The target was an SRPBCC domain-containing protein from the Bacteroidota/Chlorobiota group.

Target sequence: MADINHRITIKASAKKIYELIATKEGIQKWLTKEDGWKIKGKENLGDTLLFYFGENHHEMRVSKLETNKEVKWDCTVGHPEWIGTSVTFIIESKGDENILHFAHKGWTKQTNFFKQCNQVWEGSLIDIKNVVEAK

Starting nanobody, numbered sequentially along the chain: QVQLQESGGGLVQAGGSLRLSCAASGSNISSKIVGWYRQAPGKQRELVAHSTISGTTDYADSVKGRFTISRDNAKNTVYLQMNSLKPEDTAVYYCNAERLRLFDSPLDYWGQGTQVTVSS

This is the structural model for those sequences.
């Protein structure tokens, strides 16, 4: 199995970072119409978030939700290479800053699609940083 | 809407230098692949330089060692430092920003271009 891993230092509270990754409203701020995604469903523990691009969608079950610390999604419906993978966000306190650790775990192969997703996720963490650090 | 605006072009003598700037608005370049392309009269547009999201740079063979792409994410601006200019570098230079997407082709944003003319 292979994993995508990224980390980024963010000058914002864990609460503000968590709100961006744990709520539909927050996720929409960094995953916008520029990317062509729409977000539906529910964001509570055990619920499913539905991410739409055109006629296609991905269902991500919220499998862990630890306030101000961790969010985990499991892919149950979507692209064949995503099904069975998980996305995790972990917030680590470092003094007056926080480190956001990202992983997209459980890929069976490092395909061209895996490599593309790796770059997209890197950009997503930067988008999250820009949104939460903006006033 | 996303806009890219080039500046810094002009007329320069061979052997001289120019610094091109590309100011972005409506989106942050920090999460994009950025690049410079050029098009000489009667030729197809060609890649000159690009920088990945992580900052890895790559250059066309014809400009290696002479041109340097850089960016200032705080100013939302991309630069092309062009040294040791040759008449063959004469072209319209275009700034490009590329947004990679999950499950679809990238979105490309282009500037209007700035003329660089290198006299012998």
């Amino acid at each position: 199995m292979a994993d995508i891993n990224h980390r980024i230092t963010i000058k914002a509270s864990a609460k503000k970072i968590y709100e961006l990754i744990a709520t539909k409203e927050g996720i929409q701020k960094w995953l916008t119409k520029e990317d062509g995604w729409k977000i539906k469903g529910k964001e509570n523990l055990g619920d499913t978030l539905l991410f739409y691009f055109g006629e296609n969608h991905h269902e991500m079950r919220v499998s862990k939700l630890e306030t101000n610390k961790e969010v985990k999604w499991d892919c149950t419906v979507g692209h064949p290479e995503w099904i069975g993978t998980s996305v995790t966000f972990i917030i680590e306190s470092k003094g007056d800053e926080n480190i956001l650790h990202f992983a997209h775990k459980g890929w069976t192969k490092q395909t061209n699609f895996f490599k593309q997703c790796n770059q997209v996720w890197e950009g997503s963490l930067i988008d999250i940083k820009n949104v939460v650090e903006a006033k | 809407q996303v806009q890219l605006q080039e500046s810094g072009g002009g007329l320069v003598q061979a052997g001289g230098s120019l610094r091109l700037s590309c100011a972005a608005s409506g989106s942050n370049i920090s999460s994009k692949i950025v690049g410079w392309y050029r098009q000489a009269p009667g030729k197809q547009r060609e890649l000159v330089a690009h920088s990945t999201i992580s900052g890895t740079t790559d250059y066309a063979d014809s400009v290696k060692g002479r041109f340097t792409i850089s960016r200032d994410n705080a100013k939302n601006t991309v630069y092309l430092q062009m040294n040791s200019l040759k008449p063959e570098d004469t072209a319209v230079y275009y700034c490009n920003a590329e947004r990679l997407r999950l499950f679809d082709s990238p979105l490309d944003y282009w500037g209007q271009g700035t003329q660089v003319t290198v006299s012998s």

All structures and binding changes were computed predictions, not lab measurements.

The first candidate, L to F at position 102, was predicted to improve binding. In the binder's CDR3, the leucine had rested against target W37, W82, C117, V120 and W121. Phenylalanine kept all but W37 and added a backbone hydrogen bond to target Q116, while binder R99 stopped packing against target E34. The larger ring probably filled this aromatic, hydrophobic patch better. This candidate became the baseline.

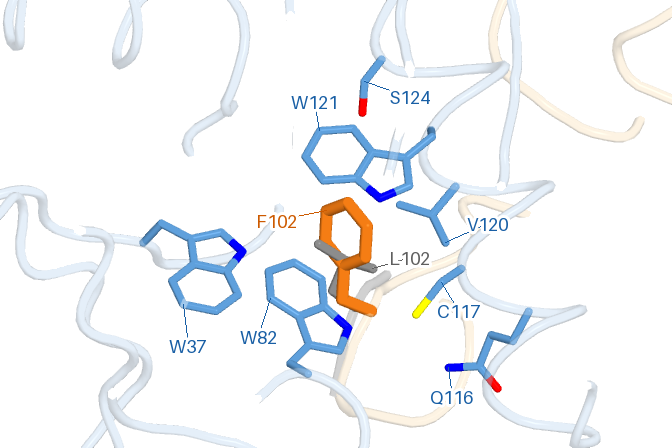
L to F at position 102 near target W82, C117, V120 and W121, with the old side chain gray, the new one orange and target residues blue. Throughout, dashed lines are the polar contacts of just the one model drawn; some don't hold up in repeat predictions, and the text doesn't count them.

Modeling suggested that R to F at position 99, F to W at position 102 and F to L at position 103 together loosened binding greatly. In the baseline, binder R99 formed salt bridges with target E34, D35 and D127, and binder F103 lay against target W37, H58, H79, W82 and F113. The mutant could not be placed reliably, so no new contacts explained the loss. Removing the charge or reshaping either ring could have contributed. The baseline stayed.

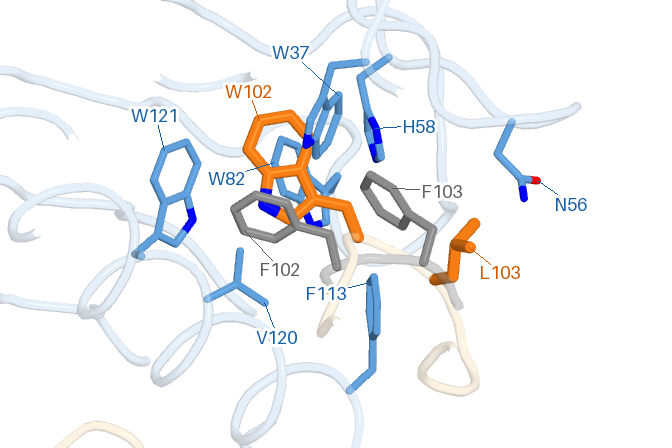
F to W at position 102 and F to L at position 103, near target W37, H58, W82 and W121.

Checked in silico, S to L at position 30, K to N at position 32 and R to L at position 101 looked like a wash. In CDR1, position 30 lost its hydrogen bond to target N130, though binder N28 picked one up. Binder positions 27, 32 and 107 all lost contact with target E34. In CDR3, L101 kept the backbone hydrogen bond to target Q116 and added packing against D35 and F53. Gains and losses may have canceled, and nothing was carried forward.

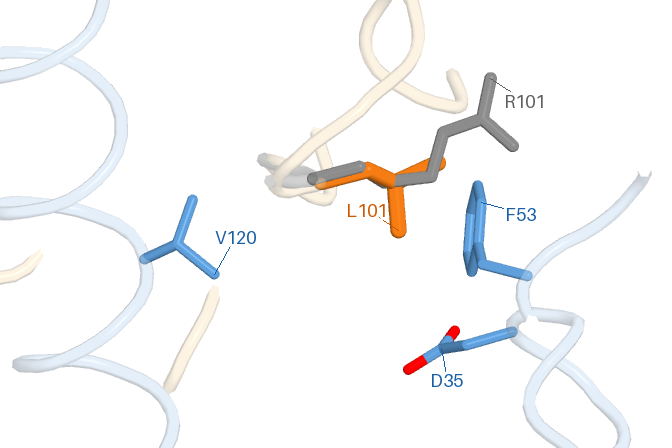
R to L at position 101, near target D35, F53 and V120.

Following S to N at position 54, F to W at position 102 and F to G at position 103, the nanobody was expected to bind far less tightly. Position 54 in CDR2 still only grazed target E122. Binder W102 reached target W37 and F53 but gave up C117 and Q116. Binder G103 made only a backbone hydrogen bond to target Q116, vacating the aromatic pocket. That vacancy seemed the likeliest cause, though it was not tested alone. The candidate was dropped.

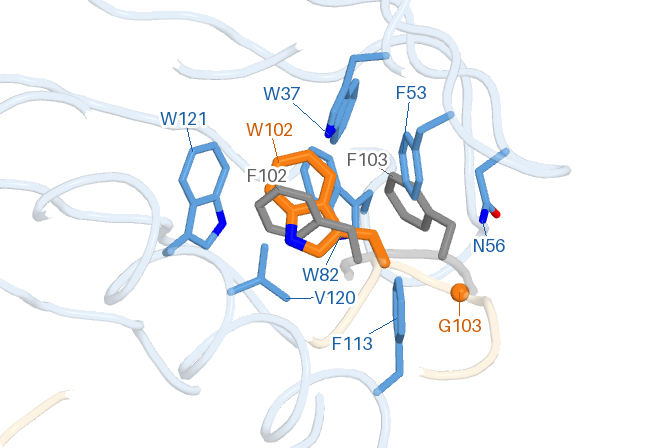
F to W at position 102 and F to G at position 103, near target W37, F53, W82 and F113.

When introduced together, S to N at position 30 and R to K at position 99 improved predicted binding. Binder N30 preserved the hydrogen bond to target N130 and also reached I126. Binder K99 kept the salt bridge to target D127, while the bridges to E34 and D35 gave way to packing. Asparagine's extra reach or lysine's slimmer tip may have fitted better, but their effects could not be separated. Both entered the baseline.

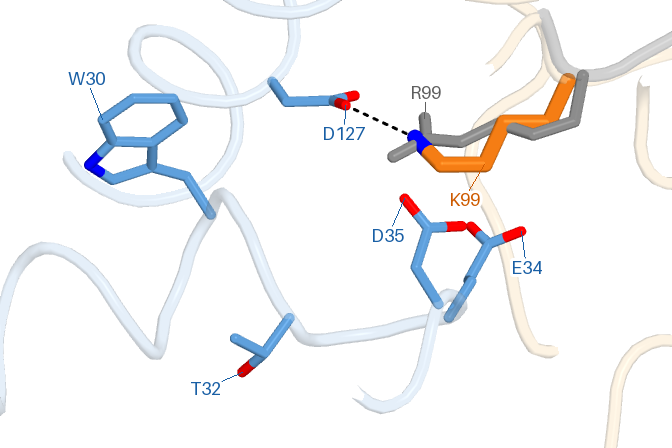
R to K at position 99, near target E34, D35 and D127.

Computational assessment of E to K at position 98, S to K at position 105 and L to I at position 107 suggested better binding. These CDR3 contacts did not explain it: positions 98 and 105 had no stable target partner before or after, and I107 only brushed target E34 and D35, where leucine had packed against E34. A more positive loop may have suited this acidic surface at a distance, or its shape may have changed. All three were carried forward.

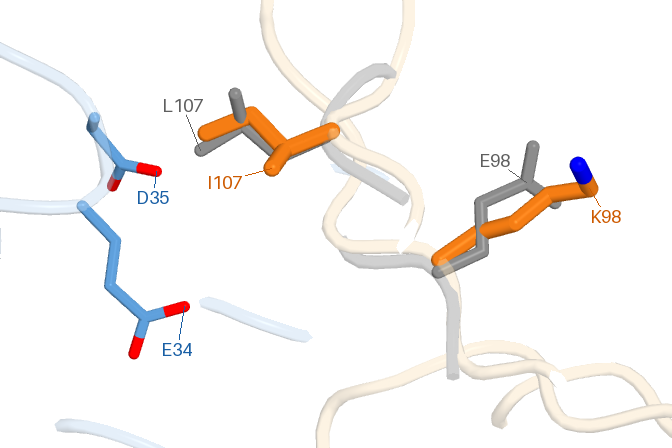
L to I at position 107 and E to K at position 98, with target E34 and D35.

Next came N to H at position 28, which tended to leave predicted binding alone. Both side chains leaned on target N130 from CDR1, so the ring apparently offered nothing beyond what the amide supplied. The baseline kept its asparagine.

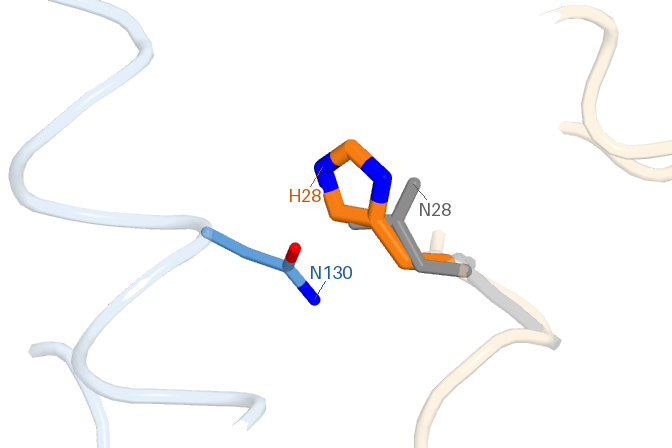
N to H at position 28, beside target N130.

The modeled complex suggested that T to S at position 52 left binding about level with the baseline. Neither residue at this CDR2 position made lasting contact with the target, consistent with a lost methyl group mattering little. The mutation was not kept.

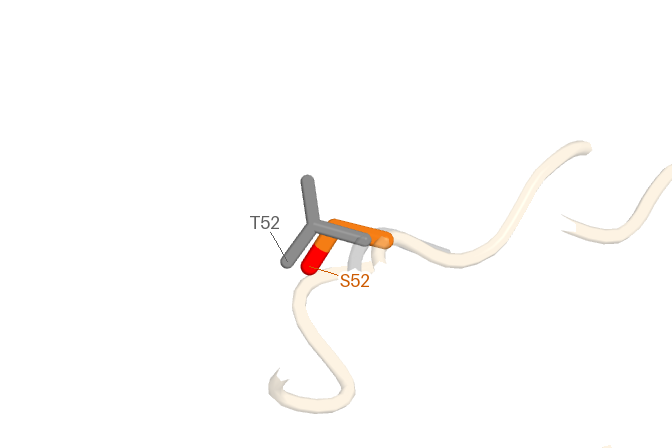
T to S at position 52, with no target residue near enough to draw.

An in silico check of S to G at position 27, S to K at position 54 and F to S at position 102 pointed to a downgrade. Binder G27 lost the hydrogen bond to target E34, while binder K54 gained packing and a salt bridge with target E122. Binder S102 retained the backbone bond to target Q116 but none of the packing against W82, C117, V120 and W121. The new charge pair probably could not repay the loss of that hydrophobic contact. The baseline stood.

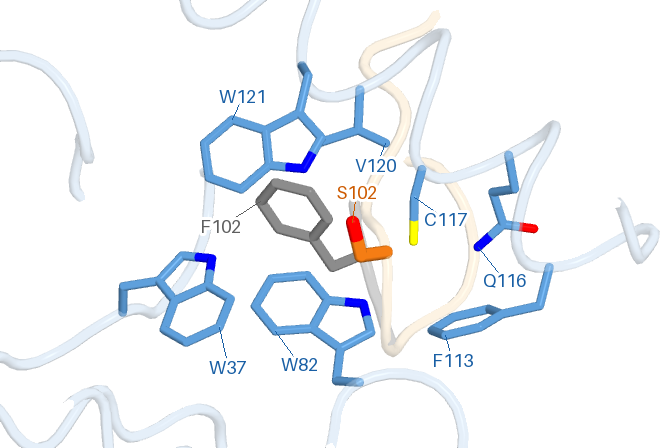
F to S at position 102, near target W82, Q116, V120 and W121.

After N to L at position 30 and I to P at position 33, binding was predicted to weaken. Binder L30 could not hydrogen bond to target N130 and only skimmed I126, while position 33 stayed marginal against target Q119. Binder K99 gained packing against target D35, but S27 and K32 in CDR1 lost target E34, and binder N28 lost target N130. Since an earlier candidate had tolerated L30, proline may have distorted the loop, although N28 had supplied a replacement hydrogen bond in that case. Neither mutation was kept.

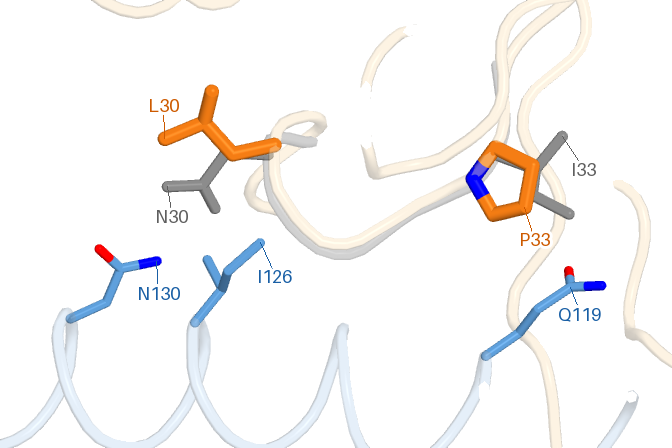
N to L at position 30 and I to P at position 33, near target Q119, I126 and N130.

Introduced into the baseline, N to H at position 28, K to Y at position 32 and T to S at position 52 had little effect on computed binding. Binder H28 still met target N130, and binder S52 stayed off the interface. Tyrosine removed the salt bridge to target E34, and binder S27 lost its hydrogen bond there too. These CDR1 links to target E34 again appeared dispensable. The baseline was unchanged.

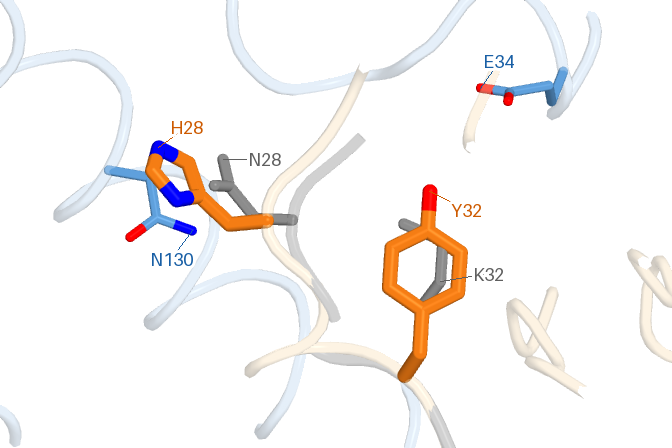
N to H at position 28 and K to Y at position 32, near target E34 and N130.

Evaluating S to Y at position 54 and Y to F at position 109 suggested poorer binding in the model. Where serine had hardly reached the target, Y54 hydrogen bonded to target N118 and E122 and packed against Q119 and E122. In CDR3, F109 lacked the hydroxyl to bond with target E34, and binder K99 switched its salt bridge from target D127 to E34. Those CDR3 changes may have outweighed the added contacts, though neither mutation was isolated. Both were dropped.

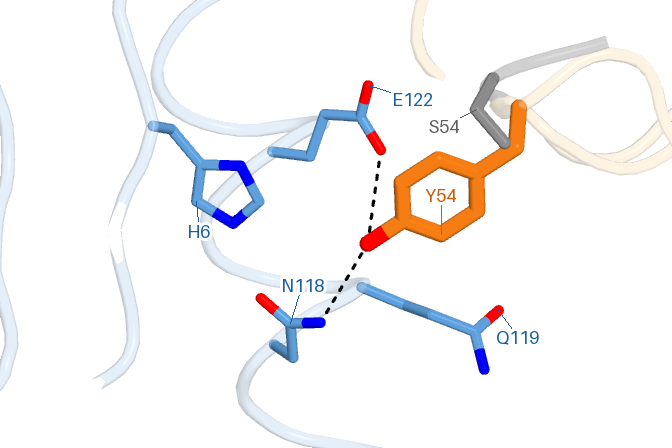
S to Y at position 54, near target N118, Q119 and E122.

The next candidate carried S to N at position 31 and F to T at position 103, which worsened predicted binding sharply. In CDR1, N31 preserved serine's contacts with target G123, I126 and D127. Binder T103, however, held only target F113, losing W37, N56, H58, H79 and W82. As with glycine earlier, a small side chain seemed unable to replace the ring in this pocket. The candidate was set aside.

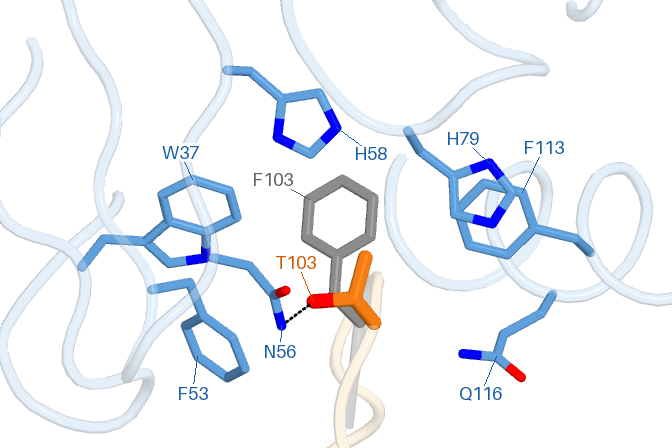
F to T at position 103, near target W37, N56, H58, H79 and F113.

The modeled complex indicated that K to R at position 99 and L to R at position 100 loosened binding. Binder R99 bridged target D35 as well as D127, and binder R100 added a hydrogen bond to the existing packing against target Q119. Meanwhile, binder S27, K32 and Y109 all lost target E34. Two bulky neighboring cations may have shifted CDR3, and the Y109 bond had now vanished in two candidates predicted to be weaker. The baseline held.

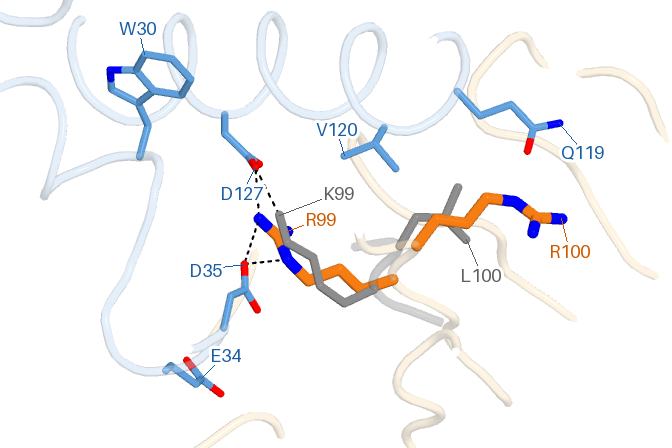
K to R at position 99 and L to R at position 100, near target E34, D35, Q119 and D127.

Checked computationally, I to R at position 53 looked like a large downgrade. Isoleucine had rested against target E122 from CDR2. Arginine instead lay along target G123 and I126, bonding to the G123 backbone and forming a salt bridge with D127. Binder S54 and D104 gained hydrogen bonds to target E122 and Q116, respectively, but binder N28 and N30 lost their hold on target N130, and N30 also left target I126. The long side chain probably displaced CDR1 from this helix. It was not kept.

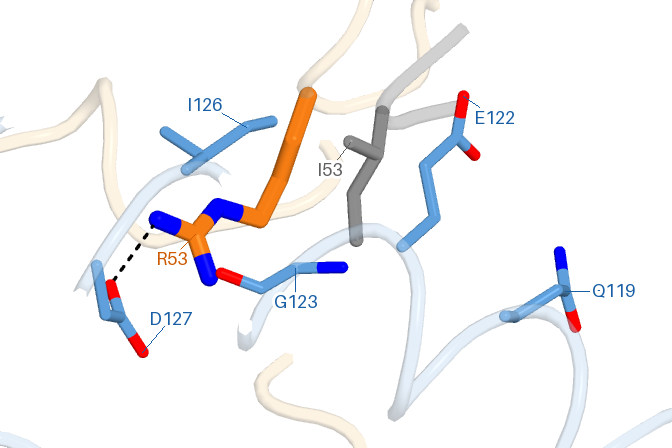
I to R at position 53, near target E122, G123, I126 and D127.

Following S to P at position 27 and L to F at position 100, the nanobody was expected to bind less tightly. Binder P27 lost the hydrogen bond to target E34, and neighboring N28 came away from target N130. Binder F100 met only target Q119, as leucine had. Losing the S27 bond had been tolerated before, so proline's rigidity or the ring's bulk seemed more plausible causes. Neither was carried forward.

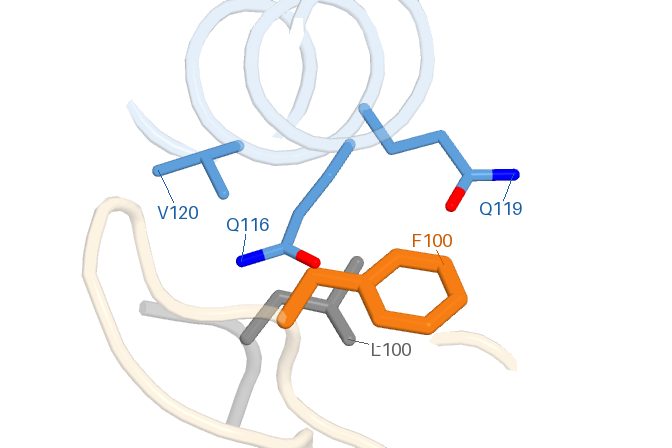
L to F at position 100, near target Q116, Q119 and V120.

The best design combined S to N at position 30, E to K at position 98, R to K at position 99, L to F at position 102, S to K at position 105 and L to I at position 107. It was predicted to bind far better than the start, with a confidently modeled interface.

Final sequence: QVQLQESGGGLVQAGGSLRLSCAASGSNINSKIVGWYRQAPGKQRELVAHSTISGTTDYADSVKGRFTISRDNAKNTVYLQMNSLKPEDTAVYYCNAKKLRFFDKPIDYWGQGTQVTVSS

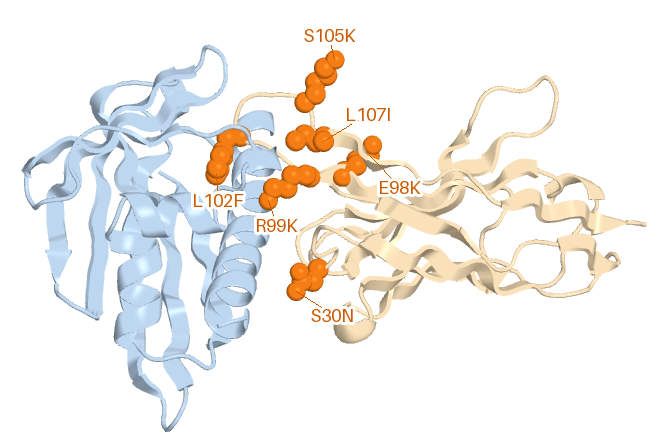
The whole final complex, with the target pale blue, the binder pale orange and side chains that differ from the start as orange spheres.

The predictions favored a pair of phenylalanines in CDR3: F102 against target W82, C117, V120 and W121, and F103 among target W37, N56, H58, H79, W82 and F113. Around them, the favored binder placed a lysine at 99 against target D127, a tyrosine hydroxyl at 109 against target E34, and aliphatic side chains at 53 and 100 against target E122 and Q119. Small polar residues at binder positions 30 and 31 hydrogen bonded to target N130 and D127. A more positive CDR3 may also have helped, although that evidence came from combined mutations.

The predictions disfavored arginine at binder position 53, along with combinations that put small residues at 102 or 103, proline in CDR1, bulkier residues at 100 or phenylalanine at 109. Binder positions 28, 32 and 52 tolerated the substitutions tried. New salt bridges and hydrogen bonds did not improve predicted binding when the aromatic packing or the hold on target D127 and N130 was lost along the way.